# Fitting a nanobody to a Brachyspira DUF3221 protein

How can a binder cover greasy side chains while also satisfying the charges beside them? This site on the DUF3221 domain-containing protein from Brachyspira poses that problem, mixing aromatic and aliphatic residues with charged loops and an exposed strand backbone.

Target sequence: MKKLIKPFLTIFILISLIACNNTLNKVKGKTYANEQSASIVAFKGKIAYLMMGGMEIGEVELAAKYKNKLVYVKENIDYYYVFILEGNTLYGRYMPLYQIGYIGGIKNIEIDDSFIPLKLVK

Starting nanobody: QLQLVESGGGLVQAGGSLRLSCTASGSANSMGWFRQGPGKEREFVAYIELKNGRTKYADSVKGRFTISRDNAKNTLYLQMNSLKSEDTAVYYCAAERIIDYVIEMVWGKGTRVTVSS

Folding the sequences together gives this model.
């Protein structure tokens, strides 16, 4: 009885860990937008198309991920573009270069008033 | 893993010059300099992207400091000219690495710069 319970618990923990690390797959092929802020992100996977604050940034590349957090970058732009997925709402902001490393990594980024909520369009 | 060793700090009179060096034991996506003055928080000074050579400077050092890199020696430089007393600080070399979708920052131990009036 007790030996059978331990193997099942181990399997459940492994399945739960795998499920928690699939945020990139959850957003792949989807577009999120906020019309009032003129912001759009269309995910292709490791590549995304981004417009933020009415400014077309264009194609950005995945630089980092952790749980429900994704960070995209573009060469010659001084910002990290940070997205946090909660339910069907994508929270987005930009952060200056070095700021993510300075605060100890992507795991320490939390949603606050600097984030723009983006709703799933398609 | 990646280690950074600074050198070149010292005592210099206002208006003088110093060149800091930072030797890296491996590669990074960008390298730069930060500084921490007495009783202050650590602040950005300059960086260079290692792939394309693009640089950025804090407003307080623009026109006086120049960041550069010798790729063959894996060494980062900060040329500091027209030094002011407010440039007195411990200067830290820093490197930003992106490996397997993790952003990490590596710090050197620092080198002290004192600018006397």
């Amino acid at each position: 009885m007790k030996k059978l319970i331990k193997p099942f618990l181990t399997i459940f923990i492994l399945i739960s860990l795998i499920a928690c690390n699939n945020t990139l797959n959850k957003v792949k092929g989807k577009t999120y937008a906020n019309e009032q802020s003129a912001s759009i992100v269309a995910f292709k996977g490791k590549i995304a198309y981004l417009m933020m604050g009415g400014m077309e940034i264009g194609e950005v590349e995945l630089a980092a991920k952790y749980k429900n957090k994704l960070v995209y970058v573009k060469e010659n732009i001084d910002y990290y573009y940070v997205f946090i997925l909660e339910g069907n709402t994508l929270y987005g902001r930009y952060m200056p270069l070095y700021q993510i490393g300075y605060i100890g990594g992507i795991k320490n980024i939390e949603i606050d008033d600097s984030f723009i909520p983006l709703k799933l369009v398609k | 893993q990646l280690q950074l060793v600074e050198s070149g700090g010292g005592l210099v009179q206002a208006g003088g010059s110093l060149r800091l060096s930072c030797t890296a034991s491996g590669s990074a996506n960008s390298m730069g300099w930060f500084r921490q003055g007495p009783g202050k928080e650590r602040e950005f000074v300059a960086y260079i992207e290692l792939k394309n050579g693009r640089t950025k400077y804090a407003d307080s050092v623009k026109g006086r400091f120049t960041i550069s890199r010798d790729n063959a020696k894996n060494t980062l430089y900060l040329q500091m000219n027209s030094l002011k007393s407010e440039d007195t600080a411990v200067y830290y070399c820093a490197a930003e690495r992106i490996i397997d979708y993790v952003i990490e920052m590596v710090w050197g131990k620092g080198t002290r710069v004192t600018v006397s009036s």

All structures and binding effects described here are computed, not measured. Numbering runs sequentially along each chain, without an antibody scheme. Swaps are always in the nanobody, and the residues they contact are the target's. Each variant is built from and compared with the incumbent, the best design so far.

## Variant 1

What do three conservative CDR3 swaps, I98V/Y101F/V102I, do?

Prediction: The variant is predicted to bind much more weakly. Phe101 lacks the hydroxyl that hydrogen-bonds to target Lys46, and Val98 shortens a side chain resting on target Ala63. No reliable pose emerges, so these are only possible causes.

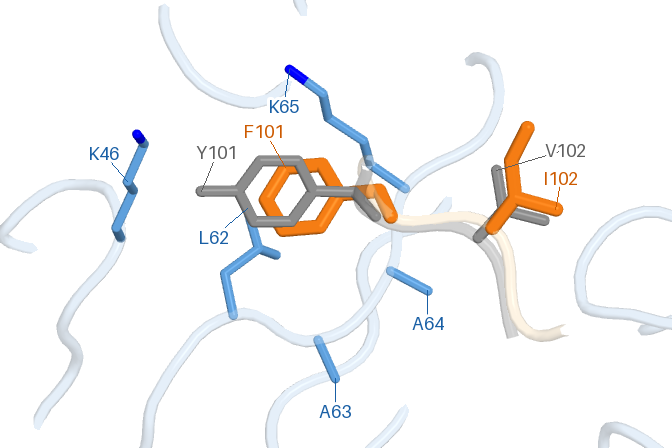
Y101F/V102I overlaid on the incumbent's pose near target Lys46 and Leu62–Lys65, with old side chains gray, new ones orange and target residues blue. Throughout, dashed lines are the polar contacts of just the one model drawn; the description keeps to bonds found in a majority of the models.

## Variant 2

How does R54L/E96Y/I98L, which removes two charges, fare?

Prediction: Predicted binding is far weaker, and the model cannot place the nanobody confidently. Giving up Arg54's salt bridge to target Asp78 and Glu96's hydrogen bond to target Tyr80 may contribute.

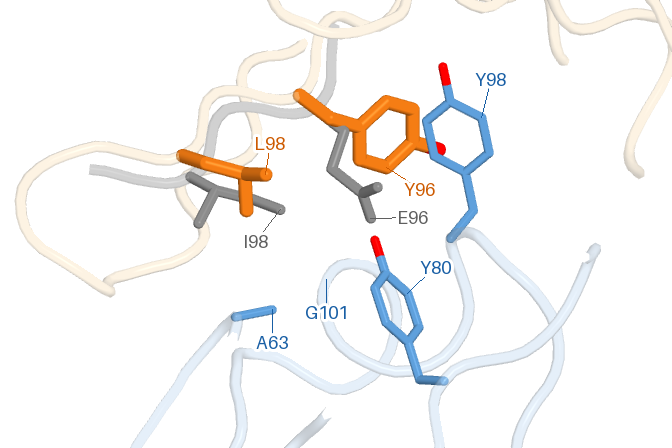
E96Y/I98L overlaid on the incumbent's pose near target Ala63, Tyr80 and Tyr98.

## Variant 3

What follows from G32A/I98P/Y101F?

Prediction: These swaps are expected to reduce affinity greatly, and the pose is uncertain. Binder Gly32 has no steady contact to lose, but proline may distort CDR3 beside target Ala63, and the Tyr101 hydroxyl is again missing.

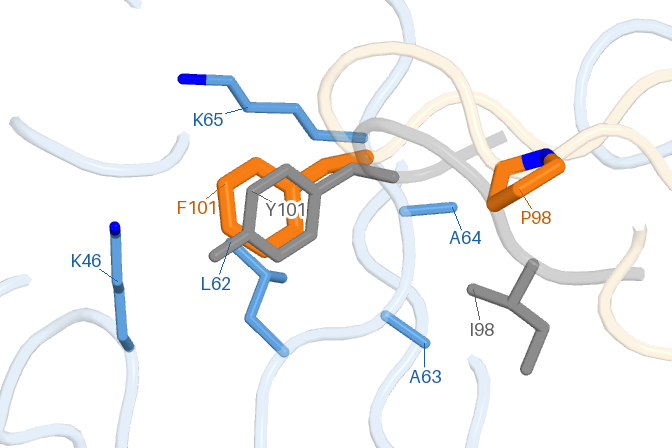
Y101F/I98P beside target Lys46 and Leu62–Lys65.

## Variant 4

Does R54K/K56Y/I98V help or hurt?

Prediction: Predicted binding is sharply reduced. Binder Arg54 and Lys56, around CDR2, both form salt bridges with target Asp78 in the incumbent. Changing both may disrupt that anchor, though no dependable pose shows it.

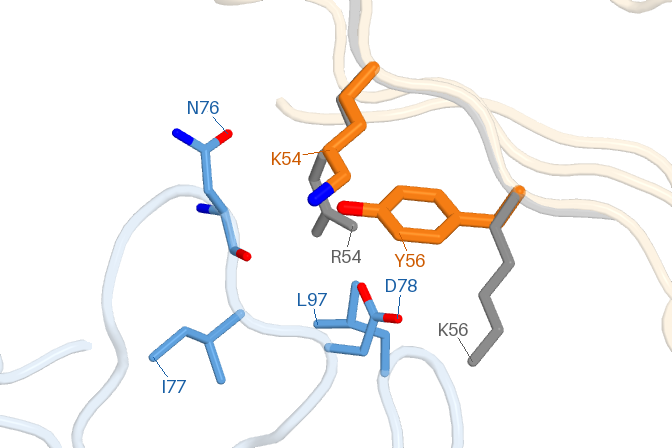
R54K/K56Y overlaid on the incumbent's pose near target Asn76, Asp78 and Leu97.

## Variant 5

What happens with S30Y/E49N/I103L, one swap in each CDR?

Prediction: This variant is predicted to bind more tightly and becomes the incumbent. Glu49 holds a negative charge near target Asp78, whereas Asn49 hydrogen-bonds to it, plausibly relieving repulsion. Tyr30 reaches target Leu97, where serine makes no steady contact, and Leu103 trades target Ala64 for Ile106. No single swap can take the credit.

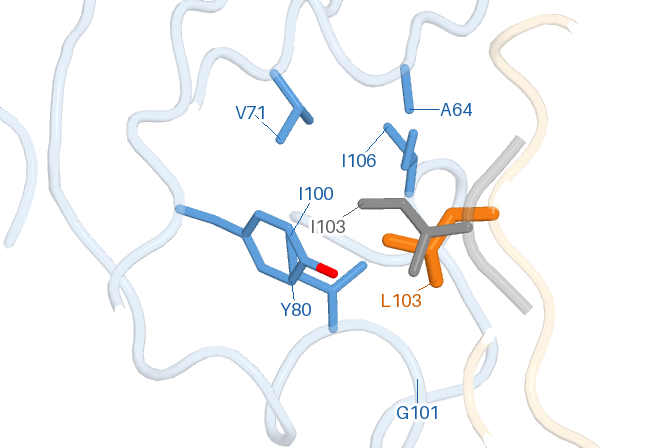
I103L among target Ala64, Tyr80, Ile100 and Ile106.

## Variant 6

Where does K56Y/V102D/L103I lead?

Prediction: Predicted binding is much stronger, making this the new incumbent. Lys56 by now only grazes target Asp78 and Tyr79, while Tyr56 lies against Asp78 and Leu97, suggesting that a ring suits this half-polar, half-greasy patch. The restored Ile103 regains target Ala64, and Asp102 makes only glancing contacts. Elsewhere, binder Asn52 recovers a hydrogen bond to target Asn76.

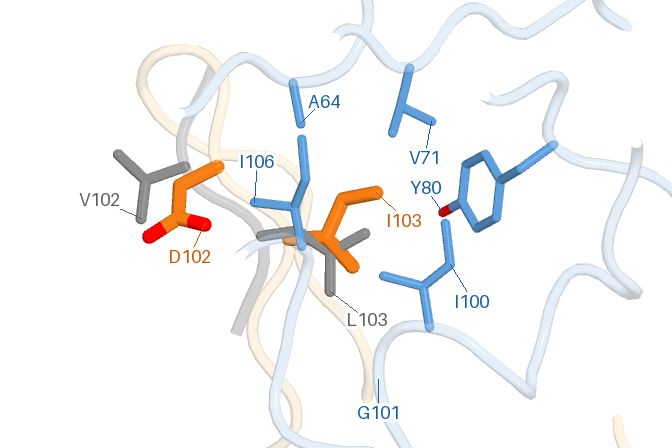
L103I/V102D near target Ala64, Tyr80, Ile100 and Ile106.

## Variant 7

How does the more aliphatic Y56L/Y101A/D102I compare?

Prediction: The modelled interface deteriorates. Ala101 keeps the backbone hydrogen bond to target Lys65 but loses Lys46 and Leu62, probably for lack of reach. Leu56 exchanges target Leu97 for Tyr98, and Ile102 stays peripheral.

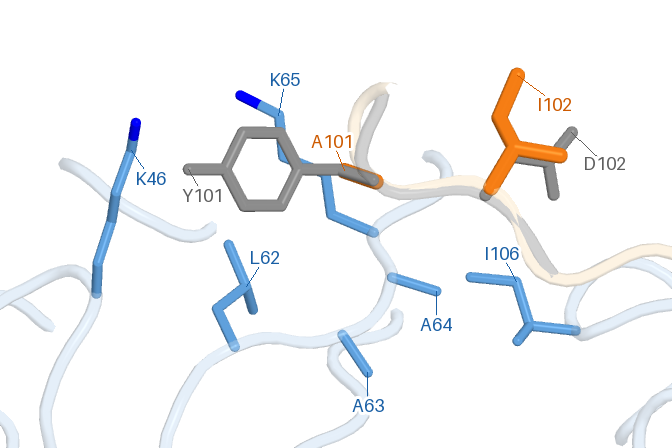
Y101A/D102I beside target Lys46, Leu62–Lys65 and Ile106.

## Variant 8

What is the effect of K51N/Y56N/E96F?

Prediction: Predicted binding is far weaker, with no trustworthy pose. The swaps remove Lys51's salt bridge to target Glu75, Tyr56's ring and Glu96's hydrogen bond to target Tyr80. Any of these losses could matter.

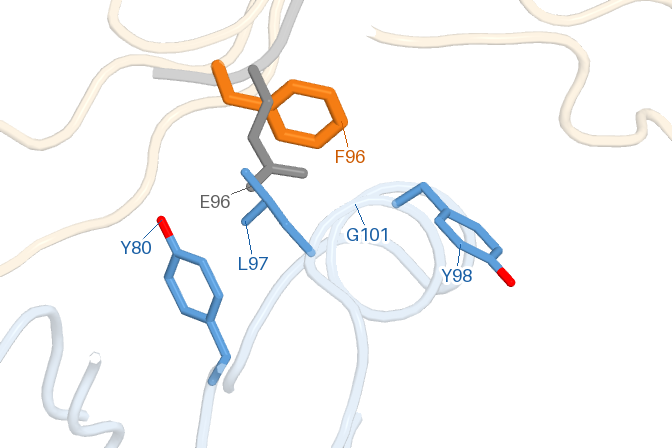
E96F near target Tyr80, Leu97 and Tyr98.

## Variant 9

Y47S/I98L/M105Y removes one ring and adds another; what results?

Prediction: The combination is expected to reduce affinity severely. Serine probably cannot cover target Leu97 and Tyr98 as Tyr47 does, and Tyr105 may crowd the target helix at Gly101 and Tyr102. The pose is too uncertain to check either idea.

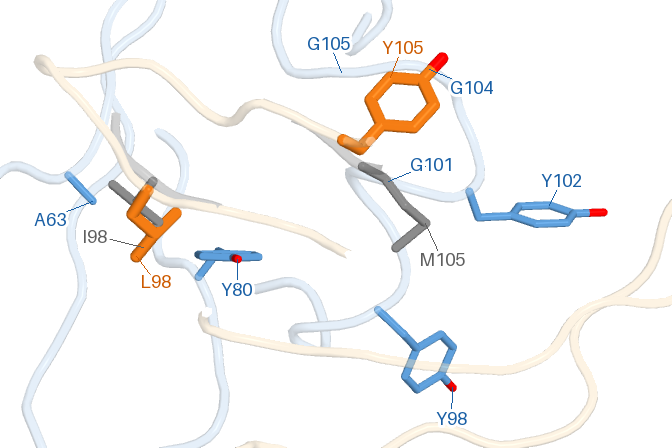
M105Y/I98L near target Ala63, Tyr80, Gly101 and Tyr102.

## Variant 10

How does the site respond to Y47F/R54H/Y101R?

Prediction: The modelled interface deteriorates markedly. Arg101 only brushes the target strand that Tyr101 lies along, losing the hydrogen bonds to Lys46 and Lys65. His54 replaces the salt bridge to target Asp78 with a hydrogen bond, and Phe47 loses target Leu97.

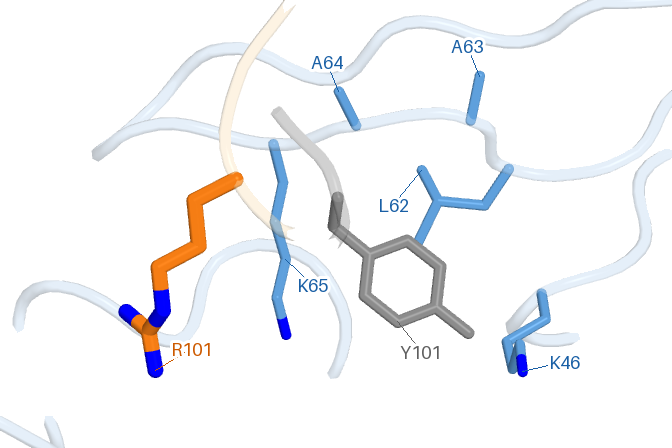
Y101R beside target Lys46 and Leu62–Lys65.

## Variant 11

What about Y30T/R54Y/I103H?

Prediction: This nanobody is predicted to bind much more weakly, and its placement is unresolved. Polar histidine may fit poorly where Ile103 nestles among target Ala64, Tyr80 and Ile100. The binder also gives up Tyr30's ring and Arg54's charge.

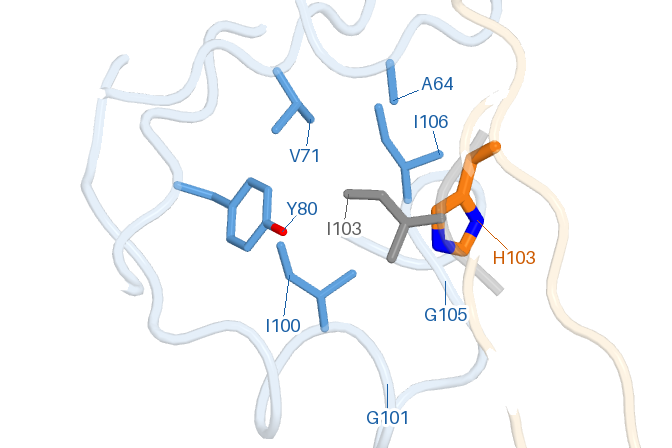
I103H among target Ala64, Val71, Tyr80 and Ile100.

## Variant 12

Which way does Y30E/E96F/M105G move the design?

Prediction: Predicted binding is greatly reduced. Phe96 gains target Leu97, Tyr98 and Gly101 but loses the hydrogen bond to Tyr80. Gly105 gives up nearly all of methionine's contact with the target helix, while Glu30 still meets Leu97. The new packing apparently cannot offset the losses.

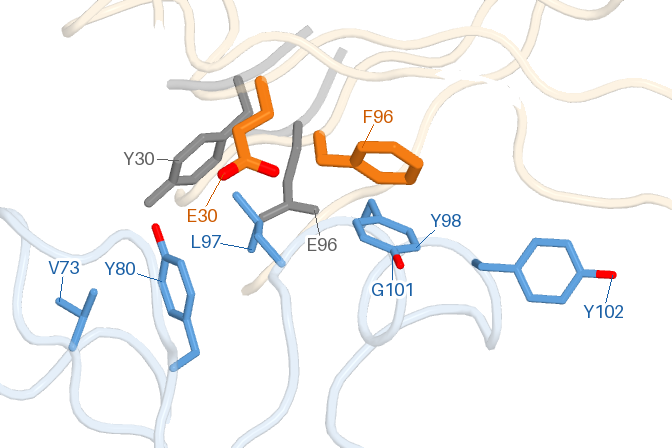
E96F/Y30E near target Tyr80, Leu97 and Tyr98.

## Variant 13

What do the ring-bearing swaps Y30F/R54Y/Y56H bring?

Prediction: Predicted binding is weaker. Tyr54 touches target Asp78 without a salt bridge, and His56 hydrogen-bonds to it but loses Leu97. Phe30 adds target Tyr80, seemingly too little to compensate.

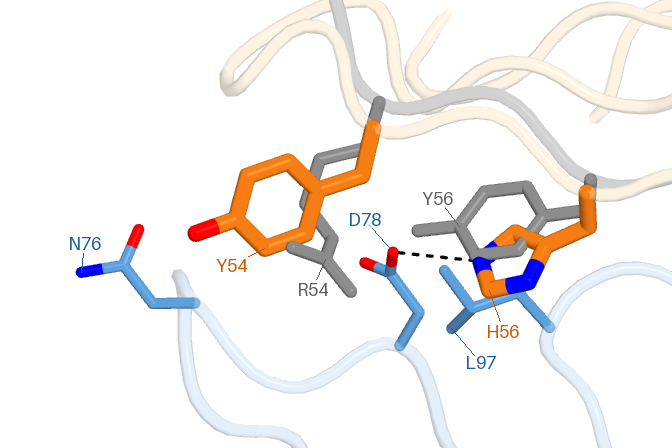
Y56H/R54Y beside target Asn76, Asp78 and Leu97.

## Variant 14

How do the smaller CDR3 side chains of Y101L/E104D/M105G perform?

Prediction: They are expected to reduce affinity substantially. Leu101 retains the backbone bond to target Lys65 but loses Lys46 and Ala64, and Gly105 scarcely reaches the helix. Binder position 104 has no steady contact either way.

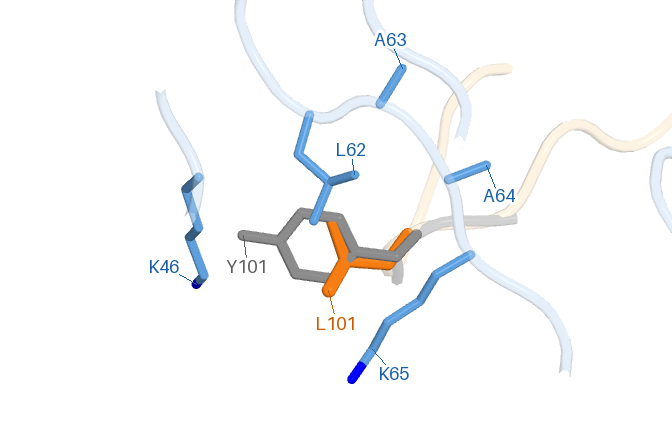
Y101L beside target Lys46 and Leu62–Lys65.

## Variant 15

What if binder Tyr101 stays and the swaps are I103L/E104D/M105G?

Prediction: Predicted binding is again far weaker. Leu103 gains packing and a backbone bond with target Ile106 but leaves Ala64. Methionine's packing disappears, and binder Phe34 and Arg42 lose theirs against target Tyr98 and Tyr102, respectively, suggesting a looser fit along the helix.

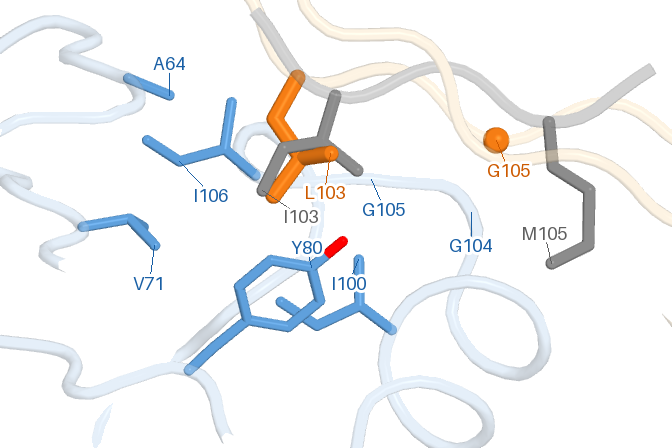
I103L/M105G near target Ala64, Tyr80, Ile100 and Ile106.

## Variant 16

How does Y101L/D102E/M105G turn out?

Prediction: The modelled interface deteriorates sharply. Glu102, like aspartate, only skims the target. Leu101 again loses target Lys46 and Gly105 loses Tyr102, so the swaps shared with variant 14 are the likelier causes.

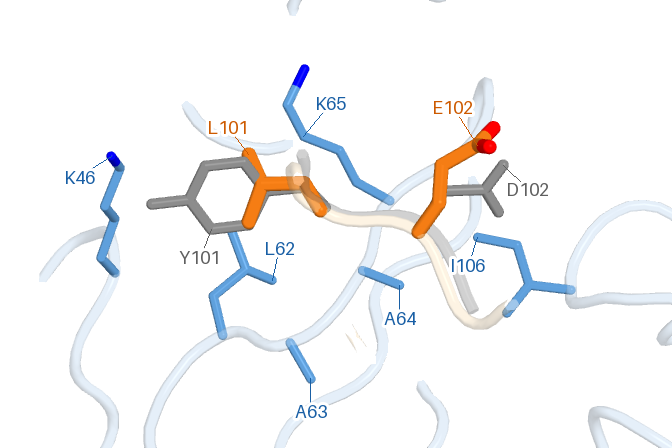
Y101L/D102E beside target Lys46, Leu62–Lys65 and Ile106.

## Variant 17

What changes with Y30P/N52T/Y101F?

Prediction: The variant is predicted to bind more weakly. Phe101 preserves the strand contacts but loses target Lys46, and Thr52 touches target Asn76 without asparagine's hydrogen bond. Pro30 still meets target Leu97, so the missing polar contacts are a plausible cause.

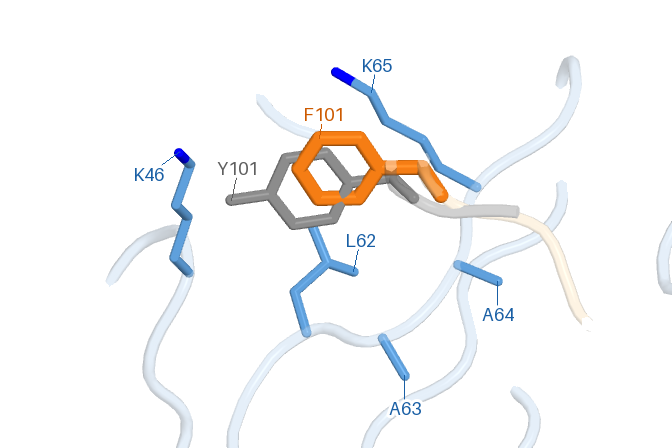
Y101F beside target Lys46 and Leu62–Lys65.

## Variant 18

What comes of replacing three tyrosines through Y47Q/Y56T/Y101K?

Prediction: Predicted binding is much weaker, and no convincing pose is found. The rings covering target Leu97, Tyr98 and the strand are gone, and Lys101 may be repelled by target Lys46 and Lys65.

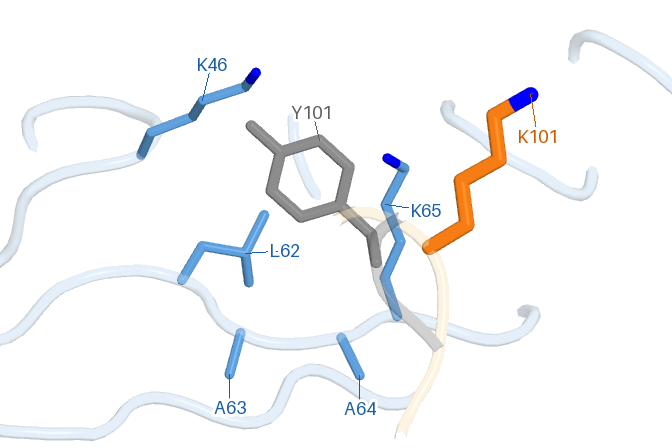
Y101K beside target Lys46 and Leu62–Lys65.

## What this target wants from a binder

The best design overall is variant 6. It carries S30Y/E49N/K56Y/V102D and is predicted to bind far more tightly than the start.

Final nanobody: QLQLVESGGGLVQAGGSLRLSCTASGSANYMGWFRQGPGKEREFVAYINLKNGRTYYADSVKGRFTISRDNAKNTLYLQMNSLKSEDTAVYYCAAERIIDYDIEMVWGKGTRVTVSS

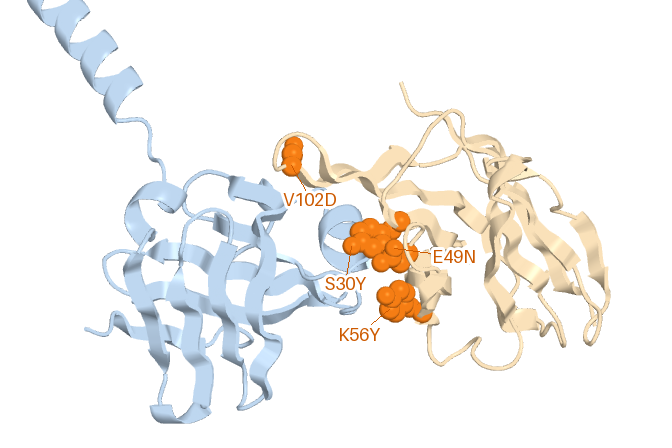
The final complex, with the target pale blue, the nanobody pale orange and side chains that differ from the start as orange spheres.

Along the target's strands, the predictions favor binder Tyr101, which combines packing, a backbone bond to Lys65 and a hydroxyl for nearby Lys46. They also favor isoleucines at binder positions 98 and 103, against target Ala63, Ala64, Tyr80 and Ile100, with Glu96 hydrogen-bonding to Tyr80.

Over target Leu97, Tyr98 and Tyr102, they favor large hydrophobic or aromatic side chains, including binder Tyr30, Phe34, Tyr47, Tyr56, Met105 and Trp107. At the acidic loop, they favor binder Lys51 and Arg54 opposite target Glu75 and Asp78, with neutral amides at binder positions 49 and 52.

The predictions disfavor an acid facing target Asp78, a positive charge at binder position 101, and glycine in place of Met105. Because every variant combines swaps, each of these preferences remains an inference.